An antibody Fv against a bacterial SnoaL-like protein

An aspartate in a surface loop was the most distinctive residue of this site on a bacterial SnoaL-like domain-containing protein, for three basic side chains of the starting antibody gathered around it. All structures and binding outcomes described here were computed, and none was measured in an experiment.

The target sequence was: MPSHSRDLVQHAWKEFASHDADRIAAVFTEDAEWLAPPGNATALALDCPSHLIGRQAIARFLAEDFPRLFVRDVTVTFHGFHADGDRVVVEETMTATLADGKHYANDYCLVFHLRDGLIHRVREYLDTARGHHMIFGSTA

The starting Fv was: VH: QVQLVQSGAEVKKPGASVKVSCKAFGYIDIERKMHWVRQAPGQGLEWVGWIILLNGVTRYAQKFQGRVTMTRDTSISTAYMELSRLRSDDTAVYYCARRSNDSDSYGTFYWGQGTMVTVSS VL: DIQMTQSPSSVSASVGDRVTIACQASQSVRSFLNWYQQRPGKAPQLLIYKANNLLSGVPSRFSGSGSGTDFTLTINSLQPEDFATYYCQQYYALPLTFGGGTKLEIK

Structure prediction before any mutation:
């Protein structure tokens, strides 16, 4: 049923917000991958890969690295969860306070691929130009 | 394996500027930061700042803000640190350092050999 | 700025001894802490990253522990090559900061 895939991803998103590496890892397959845009500002700022390989790498990023940049007031507004078989497309806007105290806001489209009731792959799409501007600002 | 080779020692007078280079040999991930760290004689380590090689974005310790400029030239795999308005307490060995490209050695840092900068009148 | 306080500033020990070096952060750095060894006249070298992960090629007599504000480097059964200065360093927040160092000397 399409609602099972959508419900699984909605539930997984609550685990992402937990900052608990074990809870986060539990929603992914062992060999799961997270593909964010190469050279994206978040990865550059955190000195982290944009392509995360394996559930432990994904869990460490979400639980430990992500909060080093997005330090408080993290709010995600969902605009859609669109399921088609084992794929779920999530449209969302994230706002947060950055480590330097500045406001962050950006729009995301994430494509989830499920396997055996777990997340096997995430492809993350976002406005990379806005991300760079908000995280690094204008260069002098 | 990545090797970082720095420019040679410099002797400067107060008020002058110095530019230290750090050339990388081997596979280079330009998405990594190049850090600059200094060590005054007989003293501990002090972070000066970093530059992201891909986009040239920099962050400096507040102590150096306004006196340090970090740049890079990715075509020759080289990062630079320039410190202006030198004073005697800037006398130190200046190191560049960065993380490995190798996924198996996450957390590994490669350090340059250091560049001694002596500021004396 | 997050202040890193190392203790002791120096220690004299004999080959075969067990040595413990402490590092305290002025606020939580979670597990974002590295340990470096620096031999005289050489650049620092990473021993332990993210509080307790031993770098490949570093002898198993080295270990790290702790999280939050209190961290420890332990050297079991000291060897002659271990007499050096040791630094902790947090990378949780900018500016990156180092402890003052602990000089390990032969007794």
């Amino acid at each position: 049923m399409p609602s099972h895939s959508r419900d699984l991803v909605q539930h997984a998103w609550k685990e992402f917000a937990s900052h608990d590496a074990d809870r986060i890892a539990a929603v992914f397959t062992e060999d799961a991958e997270w593909l964010a845009p190469p050279g994206n500002a978040t990865a550059l700022a955190l000195d982290c890969p944009s392509h995360l390989i394996g559930r432990q790498a994904i869990a460490r990023f979400l639980a430990e690295d992500f909060p080093r940049l997005f330090v408080r007031d993290v709010t995600v507004t969902f605009h859609g969860f669109h399921a088609d078989g084992d794929r779920v497309v999530v449209e969302e806007t994230m706002t947060a306070t950055l480590a330097d105290g500045k406001h962050y806001a950006n729009d995301y489209c994430l494509v989830f691929h499920l396997r055996d009731g777990l997340i096997h792959r995430v492809r993350e799409y976002l406005d990379t130009a806005r991300g760079h501007h908000m995280i690094f600002g204008s260069t002098a | 394996q990545v090797q970082l080779v720095q420019s040679g020692a410099e002797v400067k007078k107060p008020g002058a500027s110095v530019k230290v280079s750090c050339k990388a040999f081997g596979y280079i991930d330009i998405e990594r930061k190049m850090h600059w760290v200094r060590q005054a004689p007989g003293q501990g380590l002090e972070w000066v700042g970093w530059i992201i090689l891909l986009n040239g974005v920099t962050r400096y310790a507040q102590k150096f803000q306004g006196r340090v400029t970090m740049t890079r030239d990715t075509s020759i795999s080289t990062a630079y640190m320039e410190l202006s308005r030198l004073r005697s307490d800037d006398t130190a060995v200046y190191y560049c350092a960065r993380r490995s490209n190798d996924s198996d050695s996450y957390g590994t840092f490669y350090w340059g050999q250091g560049t001694m900068v002596t500021v004396s009148s | 700025d997050i202040q890193m306080t190392q203790s002791p500033s120096s220690v004299s020990a004999s080959v075969g001894d067990r040595v413990t070096i402490a590092c305290q952060a002025s606020q939580s750095v979670r597990s974002f802490l590295n340990w470096y060894q620096q031999r005289p006249g050489k650049a620092p070298q990473l021993l332990i990253y993210k509080a307790n992960n031993l770098l490949s090629g570093v002898p198993s007599r080295f270990s790290g522990s702790g999280s939050g504000t209190d961290f420890t480097l332990t050297i079991n059964s000291l060897q002659p090559e271990d007499f050096a200065t040791y630094y902790c360093q947090q990378y949780y927040a900018l500016p990156l900061t180092f402890g003052g160092g602990t000089k390990l000397e032969i007794k």

Residues were numbered sequentially along each chain, not by an antibody convention. The aspartate, target D47, met heavy-chain R32, K33 and R99. Nearby, heavy-chain I52, L54 and V57 covered a hydrophobic patch formed by target L44 and F136, while the light chain faced a charged helical stretch bearing target R60, E64 and R68. Each step altered the running best, initially the starting Fv, and only improvements were carried forward.

In the first step, heavy-chain K33Y reduced predicted binding. The lysine, in CDR-H1, had hydrogen-bonded to the backbone of target A45 and rested against A45 and D47. The tyrosine variant could not be placed reliably on the target, so crowding by the ring was only a possible explanation.

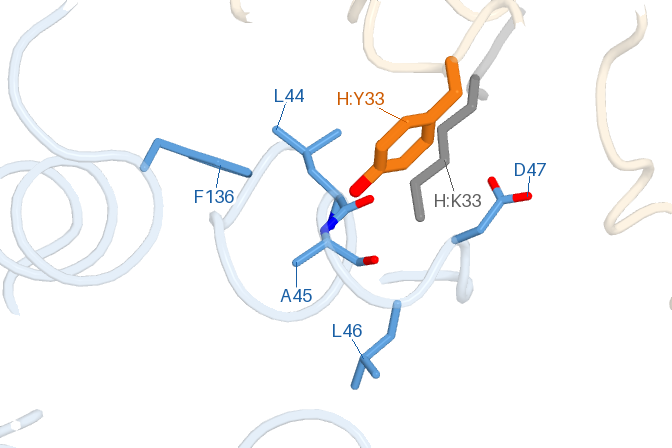
Heavy-chain K33Y overlaid on the earlier pose, with the old side chain gray, the new one orange, and target L44 to D47 and F136 blue. Only one of the repeated predictions is pictured each time, with dashes for its possible hydrogen bonds; some don't hold up in repeat predictions, and the text doesn't count them.

The heavy-chain K33Q variant was predicted to associate far more readily than the running best. Glutamine hydrogen-bonded to the backbones of both target L44 and A45 and lay against D47, to which its own backbone also bonded. Heavy-chain E31 lost its contact with target L44. A neutral amide, able to donate and accept hydrogen bonds, plausibly suited this exposed backbone better than a long, charged lysine. The variant became the running best.

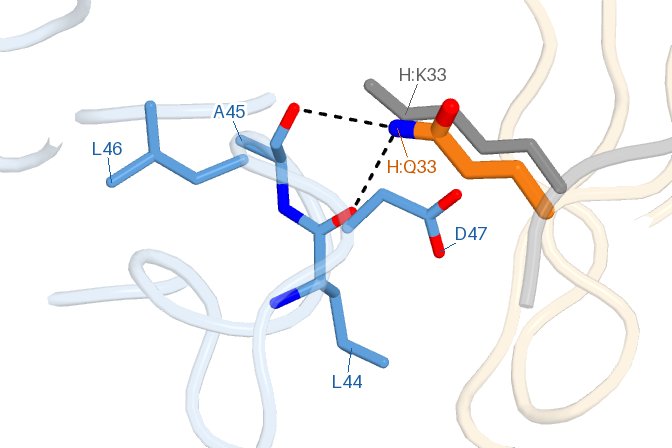
Heavy-chain K33Q beside target L44, A45, L46 and D47.

Heavy-chain Q33M with Y106K probably made a worse binder, according to the prediction. Methionine touched target A45 and D47 but could not reproduce the amide's hydrogen bonds. In CDR-H3, the lysine gave up the tyrosine's hydrogen bond to target D65, and elsewhere heavy-chain L54 slipped off target L44. Either substitution could have been responsible.

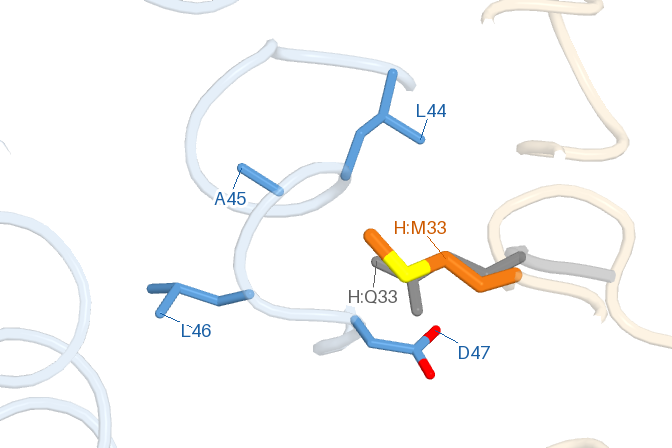
Heavy-chain Q33M with target residues L44 to D47.

Heavy-chain Q33G was expected to leave binding about as it was. Glycine kept only the main-chain hydrogen bond to target D47, but other residues closed in: heavy-chain E31 on target L44, heavy-chain W50 on D47, and light-chain F32 on D65. These contacts may have offset the missing amide, and part of the earlier gain may have come simply from removing lysine. Glutamine stayed.

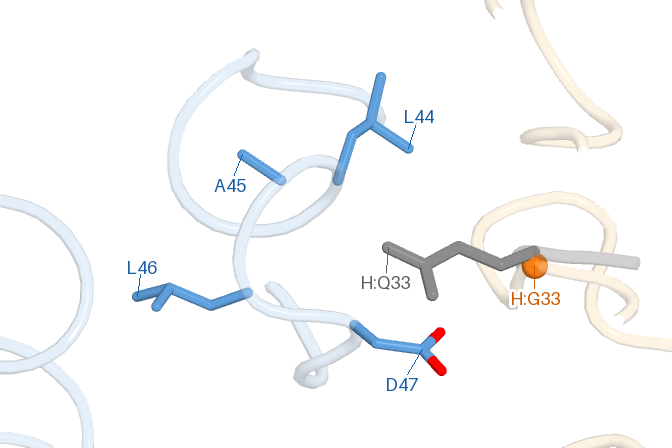
Heavy-chain Q33G facing target L44 to D47.

What heavy-chain L54E and light-chain R30L together did to modelled binding was reduce it. In CDR-H2, leucine had packed against target L44, whereas glutamate only grazed L44 and G39. In CDR-L1, the arginine's hydrogen bond to the backbone of target A63 disappeared. A new contact between heavy-chain R59 and target F136 apparently did not compensate, though the two losses could not be weighed separately.

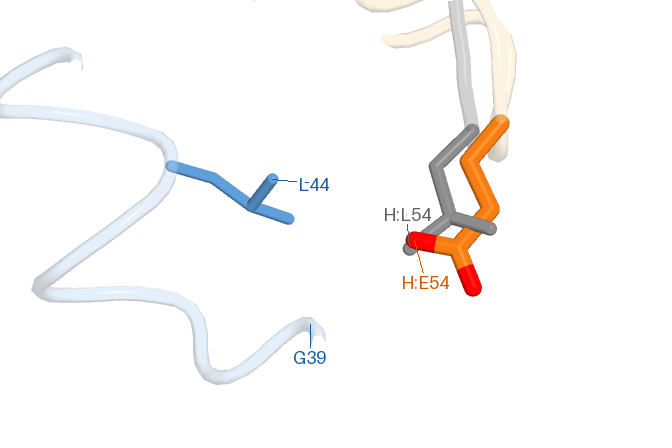
Heavy-chain L54E near target G39 and L44.

The variant combining heavy-chain S103P and light-chain Y91E was computed to associate more readily, and both substitutions were carried forward. The contacts did not explain the gain. The CDR-H3 serine had merely brushed target P49, the proline made no lasting contact, and the CDR-L3 glutamate kept the tyrosine's main-chain hydrogen bond to target R68. Proline might have stiffened its loop, or a negative charge might have suited the neighborhood of R68, but neither was tested alone.

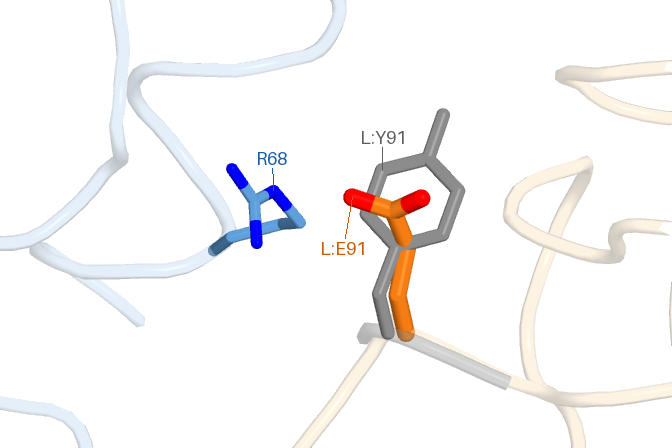
Light-chain Y91E beside target R68.

Heavy-chain Q33M with L53P was probably a neutral change in predicted binding, and was not kept. Methionine again traded the amide's hydrogen bonds for packing against target A45, while heavy-chain position 53 had no stable target contact before or after. Heavy-chain R32 lost contacts with target D47 and C48, and heavy-chain R59 lost its bond to I135. Why these losses cost so little was unclear.

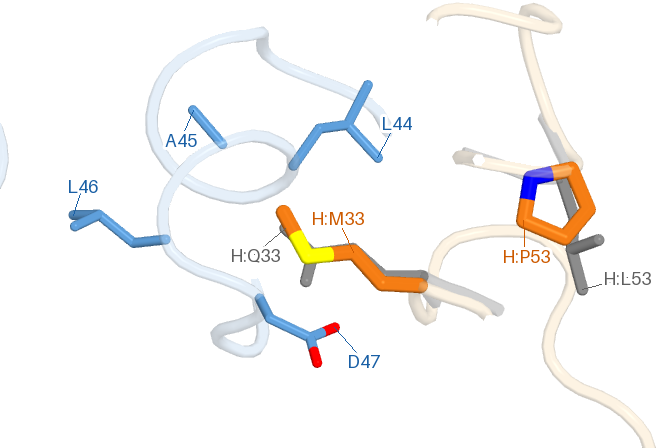
Heavy-chain Q33M and L53P with target L44 to D47.

Heavy-chain N55L with V57W was expected to weaken binding greatly. Both lay in CDR-H2, where the new leucine settled against target L44, which asparagine had only skimmed, and tryptophan took over the valine's contact with F136. Elsewhere, heavy-chain R32 parted from target C48, heavy-chain R59 lost its bond to I135, and heavy-chain R99 came close to the like-charged target R68. The added bulk may have shifted the antibody on the site.

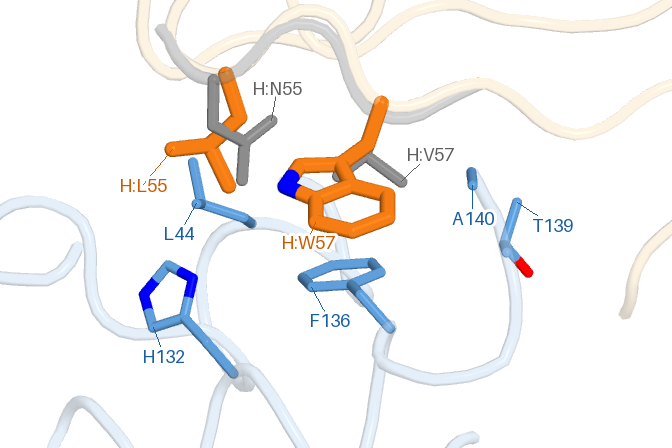
Heavy-chain N55L and V57W near target L44, H132, F136 and T139.

What heavy-chain V57W alone did to predicted binding was reduce it sharply. The indole kept the contact with target F136 and reached T139 as well, so contact with more of the target did not mean a better fit. This substitution was sufficient for a large loss like the preceding one, suggesting that the space beside F136 suited a compact side chain.

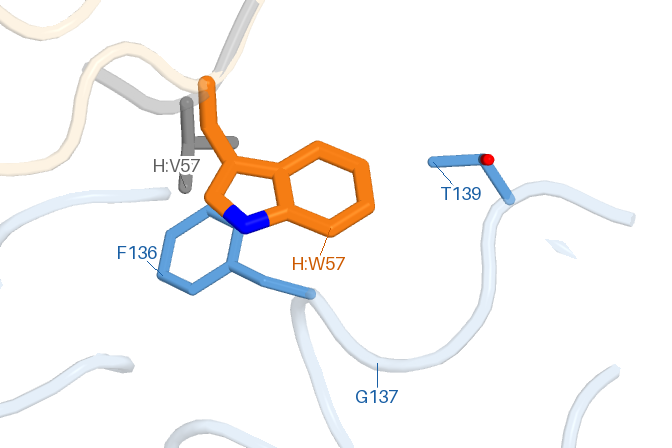
Heavy-chain V57W with target F136, G137 and T139.

The variant with heavy-chain I52V and Y106H was modelled to associate about as readily as the running best, which stood. Isoleucine had spanned target L44 and F136, whereas the shorter valine reached only L44. Histidine brushed target P49, where tyrosine in this background had only brushed D65. Heavy-chain R32 and L54 lost their hold on target C48 and L44, respectively, perhaps balanced by heavy-chain W50 meeting F136 and light-chain Y92 making a main-chain bond to R68.

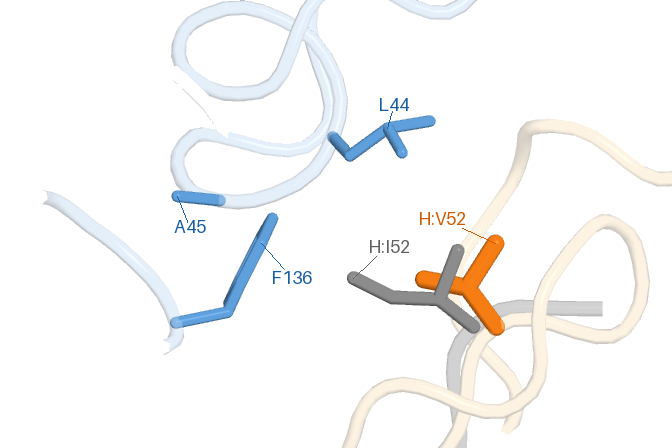
Heavy-chain I52V beside target L44, A45 and F136.

Heavy-chain F109H probably gave a better binder, by the computed comparison, and joined the running best. Neither side chain at this CDR-H3 position made steady contact with the target. In the same loop, however, R99 gained a hydrogen bond to the backbone of target D47, and D104 gained packing and a salt bridge with target R60, although heavy-chain R32 left target C48. The histidine presumably acted indirectly, by changing how the loop presented its charged residues.

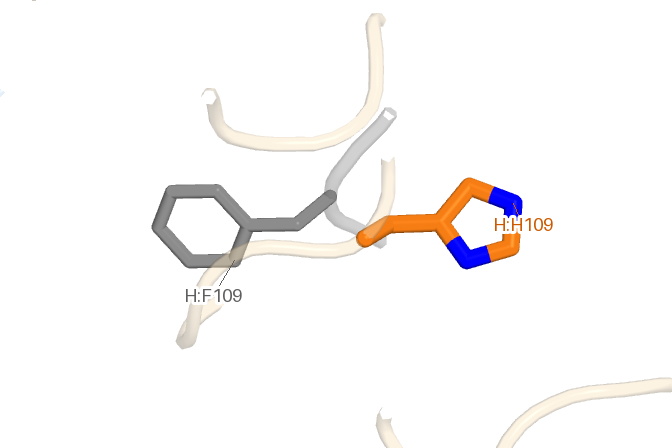
Heavy-chain F109H, with no target residue near enough to be shown.

Heavy-chain Q33A was expected to weaken binding. Alanine retained the main-chain bond to target D47 but lost the packing there and the hydrogen bonds to L44 and A45. Heavy-chain W50 moved against target A45, while heavy-chain E31 left L44. Since glycine had been tolerated in an earlier background, the missing amide was unlikely to be the whole reason; alanine may have lacked glycine's freedom to let the loop adjust.

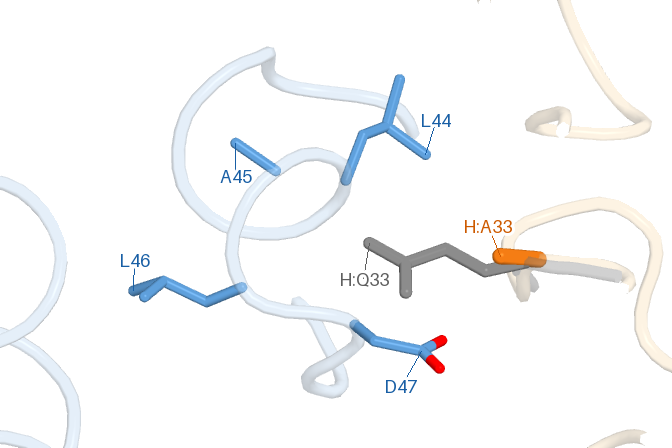
Heavy-chain Q33A next to target L44 to D47.

Together, heavy-chain Y106D and light-chain F32Y reduced predicted binding by a wide margin. In the running best, heavy-chain Y106 lay against target R60 and D65 and hydrogen-bonded to D65. Aspartate held neither residue and may have been repelled by D65. The new light-chain tyrosine kept the packing against target E64 and R68 and added hydrogen bonds to D65. However, heavy-chain R99 lost its bond to the backbone of target D47, heavy-chain D104 lost its packing against R60, and light-chain K50 approached that same positive arginine. Disruption of CDR-H3 was a plausible cause, although neither substitution was isolated.

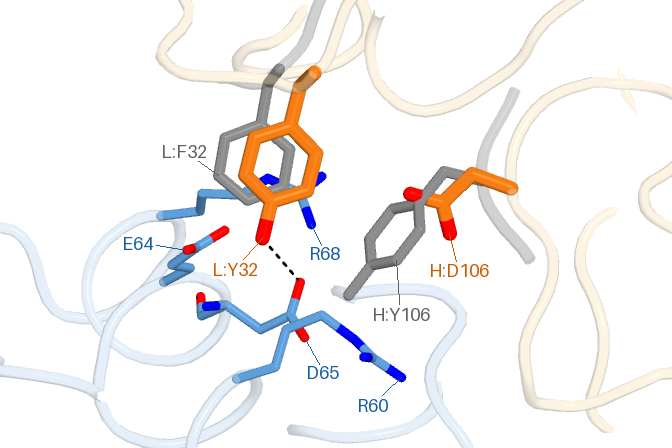
Light-chain F32Y and heavy-chain Y106D with target R60, E64, D65 and R68.

The heavy-chain R59K variant was predicted to associate about as readily as the running best. The CDR-H2 arginine had hydrogen-bonded to the backbone of target I135, which lysine scarcely reached. That bond therefore seemed to contribute little, though arginine was retained.

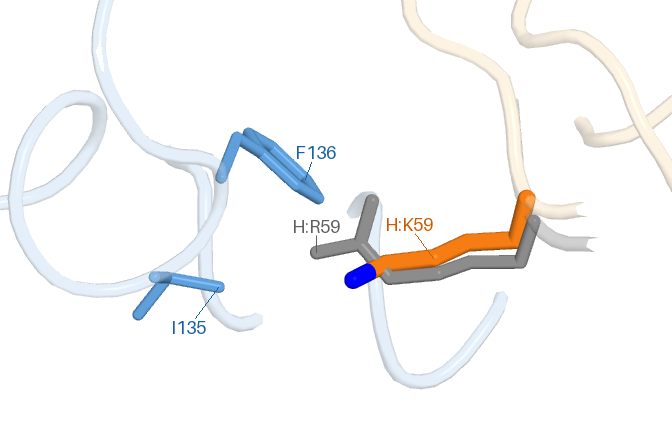
Heavy-chain R59K near target I135 and F136.

Heavy-chain Q33N was modelled as probably a worse binder. Asparagine, one methylene shorter, kept the interactions with target L44 and D47 but missed the backbone of A45, and heavy-chain W50 closed against target A45 and D47. An amide at this position apparently needed glutamine's reach to make both bonds.

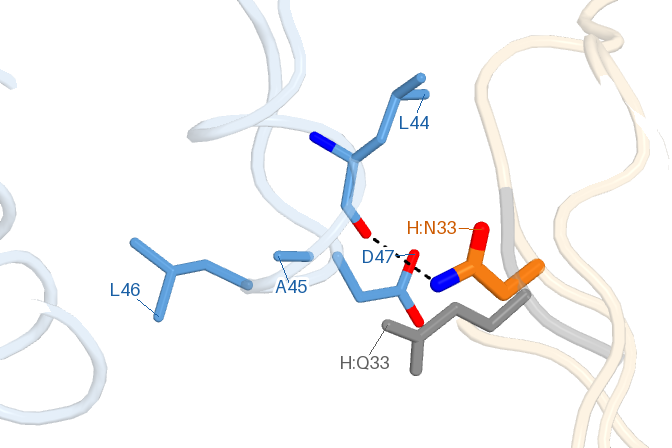
Heavy-chain Q33N alongside target L44 to D47.

Heavy-chain W50M with L54E was expected to weaken binding. Methionine lost the tryptophan's faint contacts with target A45 and F136, and glutamate again failed to pack against L44 as leucine had. Both variants containing L54E thus fared worse, consistent with a carboxylate being ill suited to a hydrophobic patch, but each carried a second substitution.

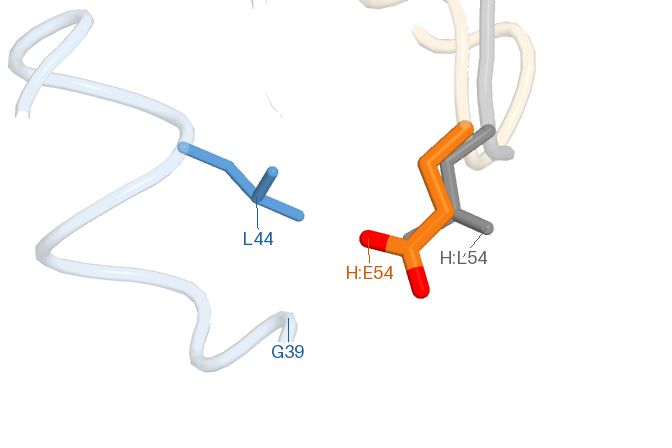
Heavy-chain L54E opposite target G39 and L44.

What heavy-chain D104E did to predicted binding was essentially nothing, and aspartate stayed. Glutamate preserved both the packing and the salt bridge with target R60, whose long, flexible side chain could presumably meet a carboxylate at either distance.

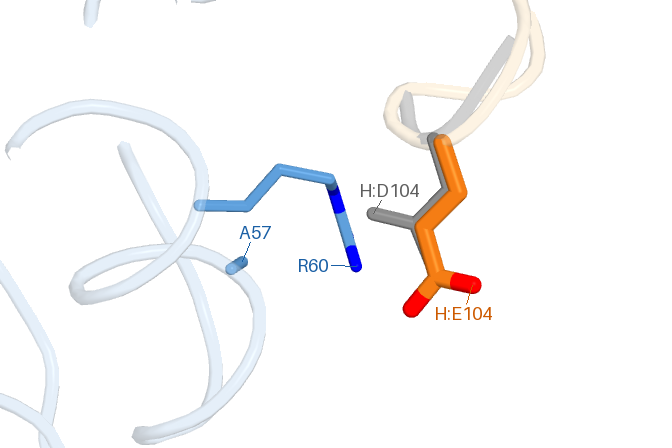
Heavy-chain D104E with target A57 and R60.

The best design overall carried heavy-chain K33Q, S103P and F109H and light-chain Y91E. It was predicted to bind far better than the starting Fv, and its interface was modelled with confidence.

Its sequence was: VH: QVQLVQSGAEVKKPGASVKVSCKAFGYIDIERQMHWVRQAPGQGLEWVGWIILLNGVTRYAQKFQGRVTMTRDTSISTAYMELSRLRSDDTAVYYCARRSNDPDSYGTHYWGQGTMVTVSS VL: DIQMTQSPSSVSASVGDRVTIACQASQSVRSFLNWYQQRPGKAPQLLIYKANNLLSGVPSRFSGSGSGTDFTLTINSLQPEDFATYYCQQEYALPLTFGGGTKLEIK

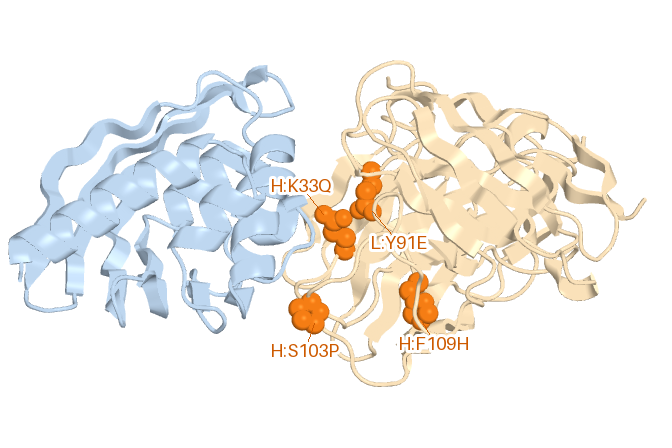
The whole final complex, with the target pale blue, the antibody pale orange, and side chains that differ from the start as orange spheres.

The predictions favored a binder that matched three kinds of surface. Along target L44 to D47, they favored glutamine at heavy-chain position 33 to bond with the backbone, with heavy-chain R32 and R99 forming salt bridges to D47. Lysine, tyrosine, alanine and asparagine did less well at position 33, while glycine was tolerated and the evidence on methionine was mixed. Over target L44 and F136, they favored aliphatic side chains of modest size at heavy-chain positions 52, 54 and 57.

Along the charged helical stretch, the favored arrangement set either acidic residue at heavy-chain position 104 against target R60, heavy-chain Y106 against R60 and D65, light-chain K50 against E64, and light-chain F32 and Y92 against R68. Histidine at heavy-chain position 109 was favored without a direct contact, as was the pairing of heavy-chain P103 with light-chain E91 without a new one. The predictions argued most clearly against tryptophan at heavy-chain position 57 and, on the weaker evidence of paired substitutions, against glutamate at heavy-chain position 54 or a charged residue at 106.